Designing a minibinder for a cyanobacterial thiaminase-2/PQQC domain protein

The binder covers a mostly helical surface of this thiaminase-2/PQQC domain-containing protein from Cyanophyceae, where aromatic and aliphatic side chains lie among charged and polar ones. It has 77 residues and meets the target mainly through two helices. Every structure and binding effect here comes from computation, not measurement.

Target sequence: MQDVLEYIKHQEKKFSQLPFFQFLTNCKIDPEQRLVWFPCLAHFAMSFKDLNHDILQDESSDHPLQKIINQQSLEDGSHWKWYLRDLDTLGIDQVMRFSDFLKFIWSEKTIKTRRLSNNLVAMCRYETDILLKIVIIAAIEATGSTAQRAMAQVGDELQAVKNKRCFYISQHHVNVENAHFQFANENYLLNIELSAEQKAKALILVDYVFDSFTECMDGLMQFANQHKFKELVAKPKYALHR

Starting binder: GSLTFRGVDLLEAARILSELMDRYIENPDFSEEVTLEVADEEALRYALIRLGSEKEMVELDGDVGSTVTFTVRRTDR

Each design is made from, and compared with, the best design so far, initially the starting binder. Changed residues are always the binder's, and the partners they touch are the target's.

1. Q: Binder Arg45, in the second helix, forms a salt bridge with target Glu186. Which direction does predicted binding move with phenylalanine in its place? A: Sharply downward, with no reliable pose. An uncharged ring cannot pair with glutamate, which probably explains the loss.

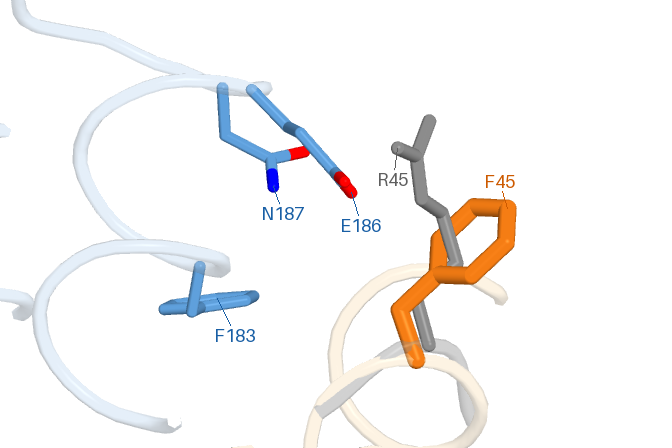
Phenylalanine in place of Arg45, overlaid on the earlier pose near target Phe183, Glu186 and Asn187, with the old side chain gray, the new orange and target residues blue. Only one of the repeated predictions is pictured each time, with dashes for its possible hydrogen bonds; the text goes by what most predictions agree on, which may be fewer bonds.

2. Q: Arg50, in the second helix, pairs with target Glu75 and rests against Val176. Would you keep or drop a variant with lysine there? A: Drop it; predicted binding suffers badly, and the binder's placement becomes uncertain. Lysine keeps the charge but has less reach and fewer hydrogen-bond donors, which may matter with these particular neighbors.

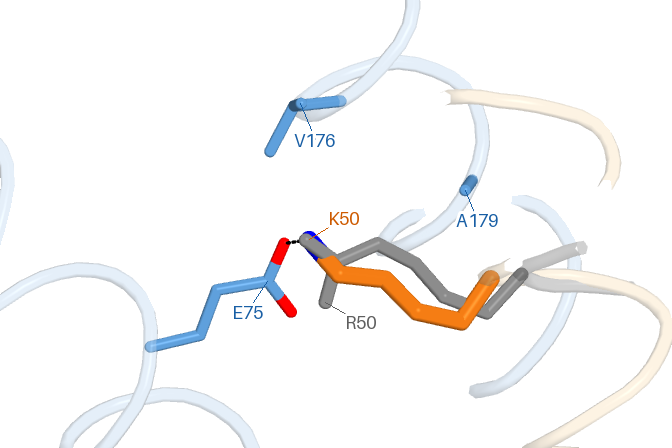
Lysine in place of Arg50, with target Glu75, Val176 and Ala179.

3. Q: In the first helix, Leu10 lies against target Gln71 and Phe183, and Ile25 against Trp82 and Phe167. Could tryptophan in place of Leu10, with valine in place of Ile25, boost affinity? A: No, predicted binding falls steeply, and no convincing complex forms. Tryptophan may crowd its site, or valine may underfill the other.

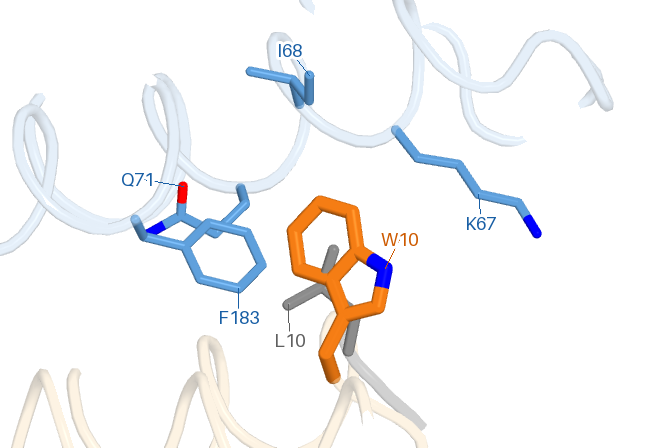
Tryptophan in place of Leu10, with target Lys67, Ile68, Gln71 and Phe183.

4. Q: Met21, in the first helix, has no consistent target contact. Which way does predicted binding move with phenylalanine there? A: Downward, without a dependable pose. Lost contacts cannot explain this, but a rigid ring may fit poorly near target Trp82 and His172.

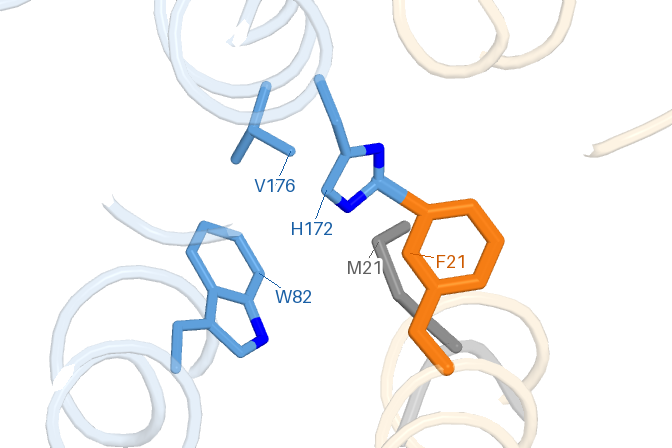
Phenylalanine in place of Met21, with target Trp82, His172 and Val176.

5. Q: Leu11, in the first helix, touches target Glu59, Asn70 and Leu74; Ile25 touches Trp82 and Phe167; Glu26 grazes Lys81; and Glu54 hydrogen-bonds to His172. Would you keep glutamine in place of Leu11, Ile25 and Glu54, with arginine in place of Glu26? A: Drop it; predicted binding is far weaker and the pose unresolved. Making two hydrophobic contacts polar is a plausible cause, though no change is isolated.

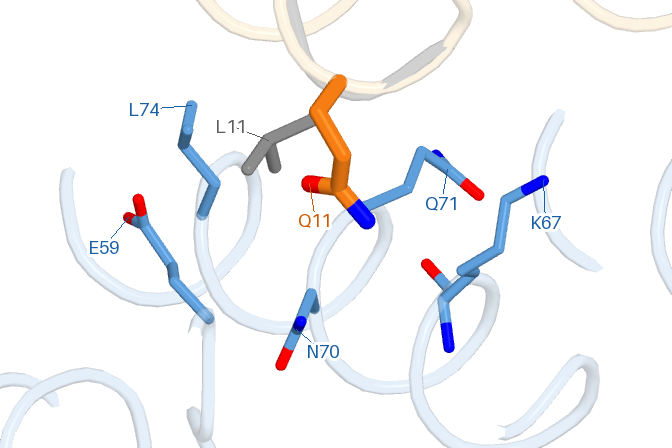
Glutamine in place of Leu11, overlaid on the earlier pose near target Glu59, Asn70 and Leu74.

6. Q: Ser18 brushes target Leu74 and Glu75, while Leu11 touches Leu74, Arg50 pairs with Glu75 and Glu54 bonds to His172. Could lysine in place of Leu11 and Glu54, tyrosine in place of Ser18 and histidine in place of Arg50 boost affinity? A: No, predicted binding drops greatly, with no settled pose. Mostly neutral histidine probably gives up the salt bridge, and the other changes may add to the cost.

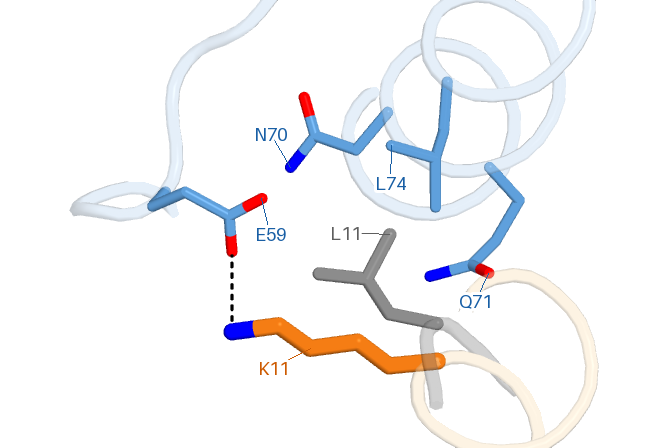
Lysine in place of Leu11, with target Glu59, Asn70, Gln71 and Leu74.

7. Q: Ser53, in the second helix, rests on target Asn175; Ser18 skims Leu74, Arg50 pairs with Glu75, and Glu54 bonds to His172. Where does predicted binding go with threonine in place of Ser18, lysine in place of Arg50, alanine in place of Ser53 and methionine in place of Glu54? A: Upward, making this the best design so far. Thr18 sits against Leu74, Lys50 pairs with Glu75, Ala53 stays on Asn175, and Met54 finds no lasting partner. At target Arg165, binder Tyr24 gains packing and Asp76 loses a salt bridge. Lysine alone fared badly in design 2, so the other changes apparently accommodate it, perhaps through closer packing. All four carry forward.

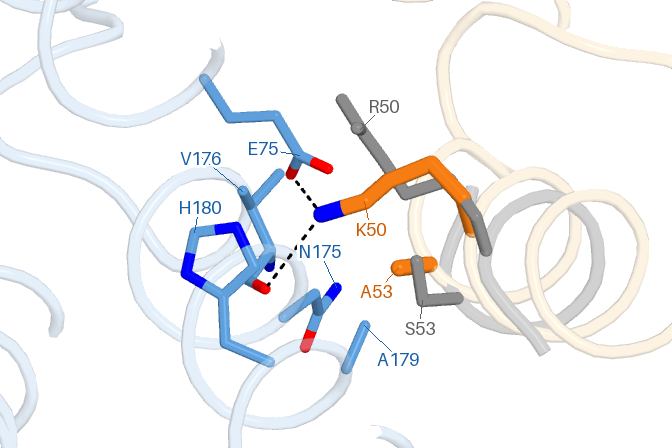
Lysine in place of Arg50 and alanine in place of Ser53, with target Glu75, Asn175 and Val176.

8. Q: Leu11 touches target Glu59, Asn70 and Leu74, and nearby Arg15 pairs with Glu59 and leans on Leu74. Would you keep alanine in place of Leu11 with lysine in place of Arg15? A: Drop it; predicted binding suffers. Ala11 loses steady contact, and Lys15 retains Leu74 but not the salt bridge. Both shorter side chains seem to fall short of their partners.

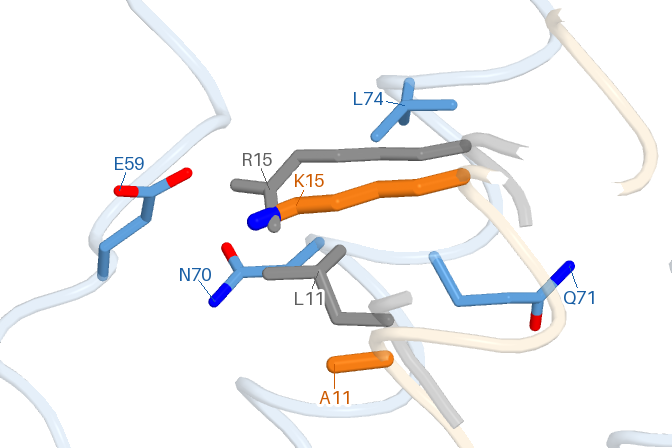
Alanine in place of Leu11 and lysine in place of Arg15, with target Glu59, Asn70 and Leu74.

9. Q: Ala14, in the first helix, sits against target Gln71. Could glycine there boost affinity? A: No, it is predicted to reduce binding. Gly14 only grazes Gln71 and Leu74. Binder Leu11, Thr18 and Met21 lose contacts too, although Tyr46 and Asp76 gain some. The methyl group likely both fills space and steadies the helix.

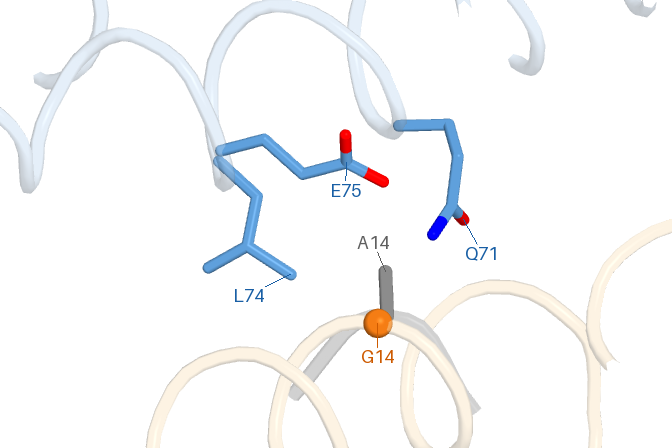
Glycine in place of Ala14, with target Gln71, Leu74 and Glu75.

10. Q: Asp22 pairs with target Lys81, Lys50 pairs with Glu75, Ala53 touches Asn175, and the binder's loop residue Arg74 lies near the like-charged Arg165. Which way does predicted binding move with glutamine in place of Asp22, glutamate in place of Lys50, glycine in place of Ala53 and tyrosine in place of Arg74? A: Far downward, with no credible pose. Removing two salt bridges and facing Glu75 with another acid probably outweighs any relief near Arg165.

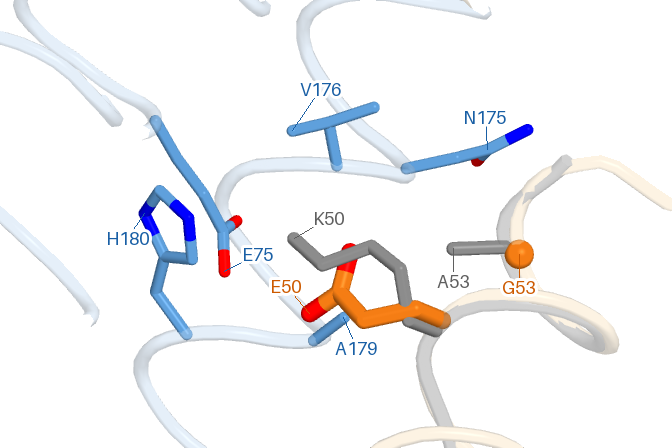
Glutamate in place of Lys50 and glycine in place of Ala53, overlaid on the earlier pose near target Glu75 and Asn175.

11. Q: Thr18 touches target Leu74, Ile25 touches Trp82 and Phe167, Glu42 pairs with Lys67, and Ala53 meets Asn175. Would you keep glutamate in place of Thr18, arginine in place of Ile25, aspartate in place of Glu42 and leucine in place of Ala53? A: Drop it; predicted binding suffers heavily and the pose is uncertain. New charges at hydrophobic contacts, or extra bulk at position 53, could be responsible.

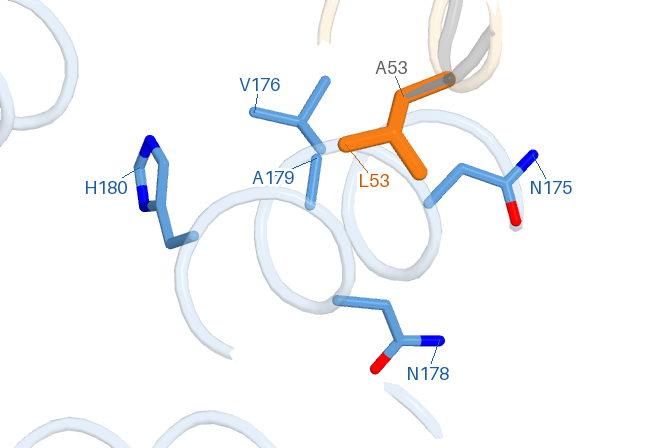
Leucine in place of Ala53, overlaid on the earlier pose near target Asn175, Val176 and Ala179.

12. Q: Leu10 touches target Lys67, Gln71 and Phe183; Leu11 touches Glu59, Asn70 and Leu74; Ile49 touches Ala179, Gln182 and Phe183; and loop residue Glu56 pairs with Arg165. Could glutamine in place of Leu10, Leu11 and Glu56, with tyrosine in place of Ile49, boost affinity? A: No, predicted binding is much weaker, with no trustworthy placement. The combination plausibly sacrifices hydrophobic packing and a charge pair while crowding position 49.

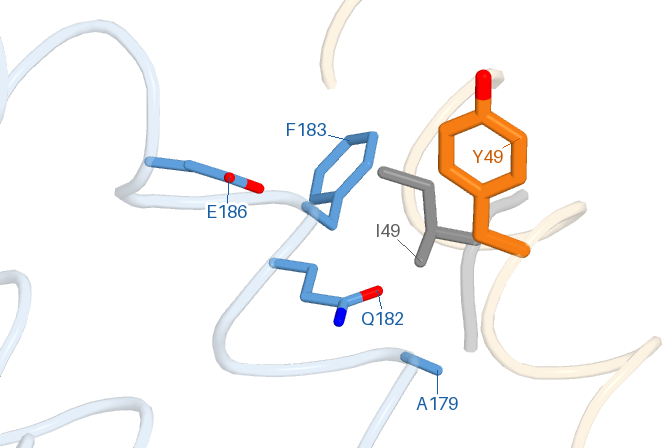
Tyrosine in place of Ile49, with target Ala179, Gln182 and Phe183.

13. Q: Ile25 meets target Trp82 and Phe167, Arg45 pairs with Glu186, Lys50 pairs with Glu75, and Ala53 touches Asn175. Where does predicted binding go with methionine in place of Ile25, alanine in place of Arg45, tyrosine in place of Lys50 and leucine in place of Ala53? A: Steeply downward, without a reliable pose. Both target glutamates lose their positive partners, a likely cause, so this says little about methionine itself.

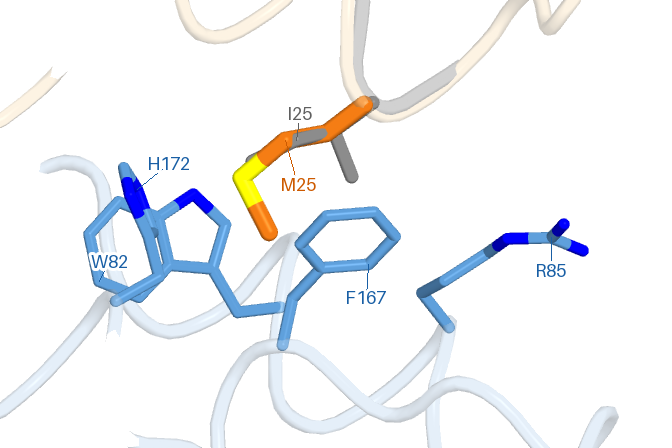
Methionine in place of Ile25, overlaid on the earlier pose near target Trp82, Arg85 and Phe167.

14. Q: Met21 now rests against target Trp82 and His172. Would you keep or drop glutamate in its place? A: Keep it; predicted binding improves, giving a new best design so far. Glu21 preserves both contacts and adds a hydrogen bond to His172, while binder Asp22 gains one to Trp82. These rings carry nitrogen donors, so a flexible chain ending in an acceptor probably suits them better than methionine or phenylalanine does.

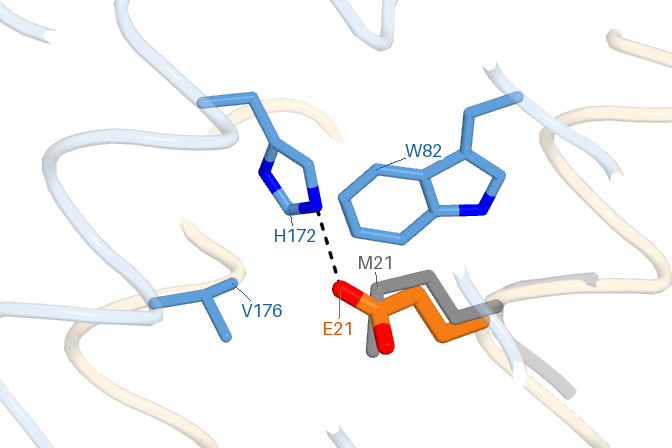
Glutamate in place of Met21, with target Trp82, His172 and Val176.

15. Q: Ile49, in the second helix, lies against target Ala179, Gln182 and Phe183. Could leucine there boost affinity? A: No, predicted binding stays about level, and the change is set aside. Leu49 keeps Gln182 and Phe183 but loses Ala179. Similar size and hydrophobicity seem to make the two interchangeable here.

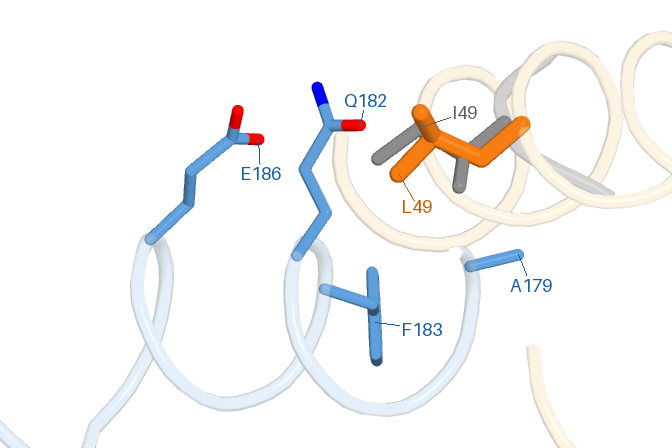
Leucine in place of Ile49, with target Ala179, Gln182 and Phe183.

16. Q: Glu42, in the second helix, now only packs against target Phe183, which Ile49 touches along with Ala179 and Gln182. Which direction does predicted binding move with methionine in place of Glu42 and leucine in place of Ile49? A: Upward, and both changes carry forward. Met42 lies on Phe183, and Leu49 on Gln182 and Phe183. Binder Arg45 trades a hydrogen bond to Asn187 for its salt bridge with Glu186. Target Arg165 loses a hydrogen bond from binder Tyr24 but also its like-charged neighbor, Arg74. Since leucine alone was neutral, methionine likely drives the gain, perhaps with leucine's help, by giving the aromatic ring a nonpolar partner.

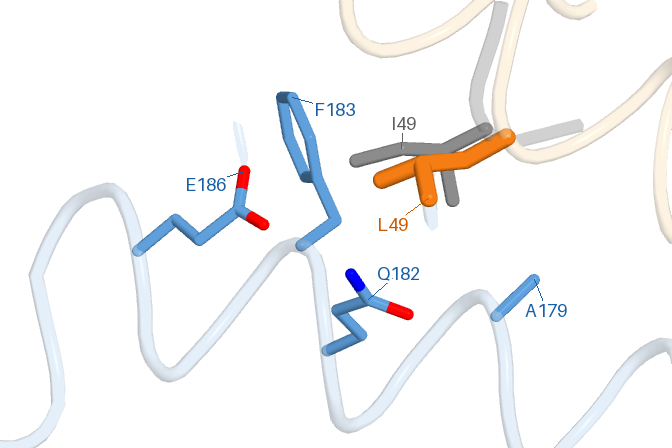
Leucine in place of Ile49, shown beside target Gln182, Phe183 and Glu186.

17. Q: Ile25 touches target Trp82 and Phe167 and makes a backbone hydrogen bond to Arg85. Tyr46, in the second helix, lies against Gln71, Glu75 and Phe183 and hydrogen-bonds to Glu75. Would you keep aspartate in place of Ile25 with arginine in place of Tyr46? A: Drop it; predicted binding suffers greatly, and no clear pose emerges. Opposite charges lie nearby, but they probably cannot repay the lost packing.

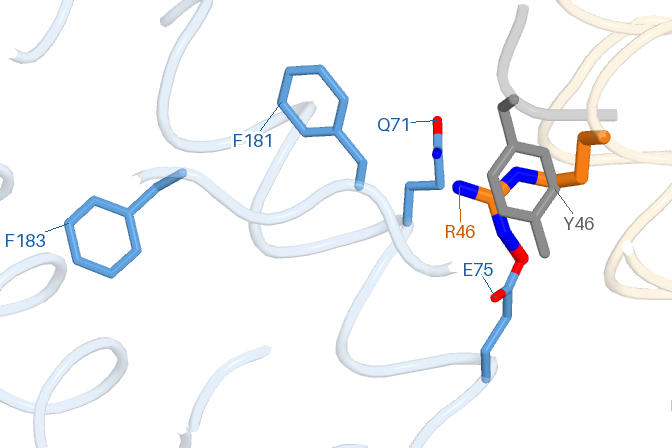
Arginine in place of Tyr46, with target Gln71, Glu75 and Phe183.

Design 16 is the best overall, with a confidently modelled interface and far better predicted binding than the start. It carries Thr18, Glu21, Met42, Leu49, Lys50, Ala53 and Met54.

Final binder: GSLTFRGVDLLEAARILTELEDRYIENPDFSEEVTLEVADEMALRYALLKLGAMKEMVELDGDVGSTVTFTVRRTDR

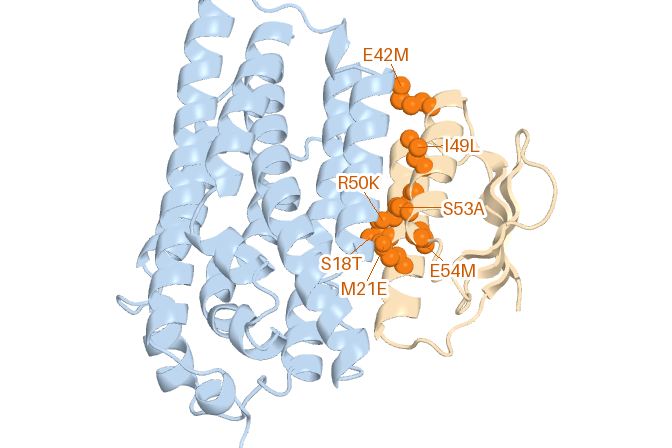
The final complex, with the target pale blue, the binder pale orange and side chains that differ from the start as orange spheres.

The predictions favor a binder that surrounds target Phe183 with hydrophobic side chains: leucine at binder position 10, methionine at 42, tyrosine at 46, and leucine or isoleucine at 49. Along the first helix, they favor Leu11, Arg15 and Thr18 against target Leu74, Ala14 against Gln71, and Ile25 against Trp82 and Phe167. Position 53 appears to suit a small residue. Many of these preferences are tentative because the changes came in groups.

Polar groups do best in the models where they have a matching partner: binder Glu21 with target His172, Asp22 with Lys81, Arg45 with Glu186, Glu56 with Arg165, and a positive residue at 50 with Glu75, where the success of lysine depends on the accompanying changes. The predictions argue against phenylalanine at 21 or 45 and glycine at 14, and, less directly, against stripping salt bridges or putting small or polar residues in place of Leu11 and Ile25.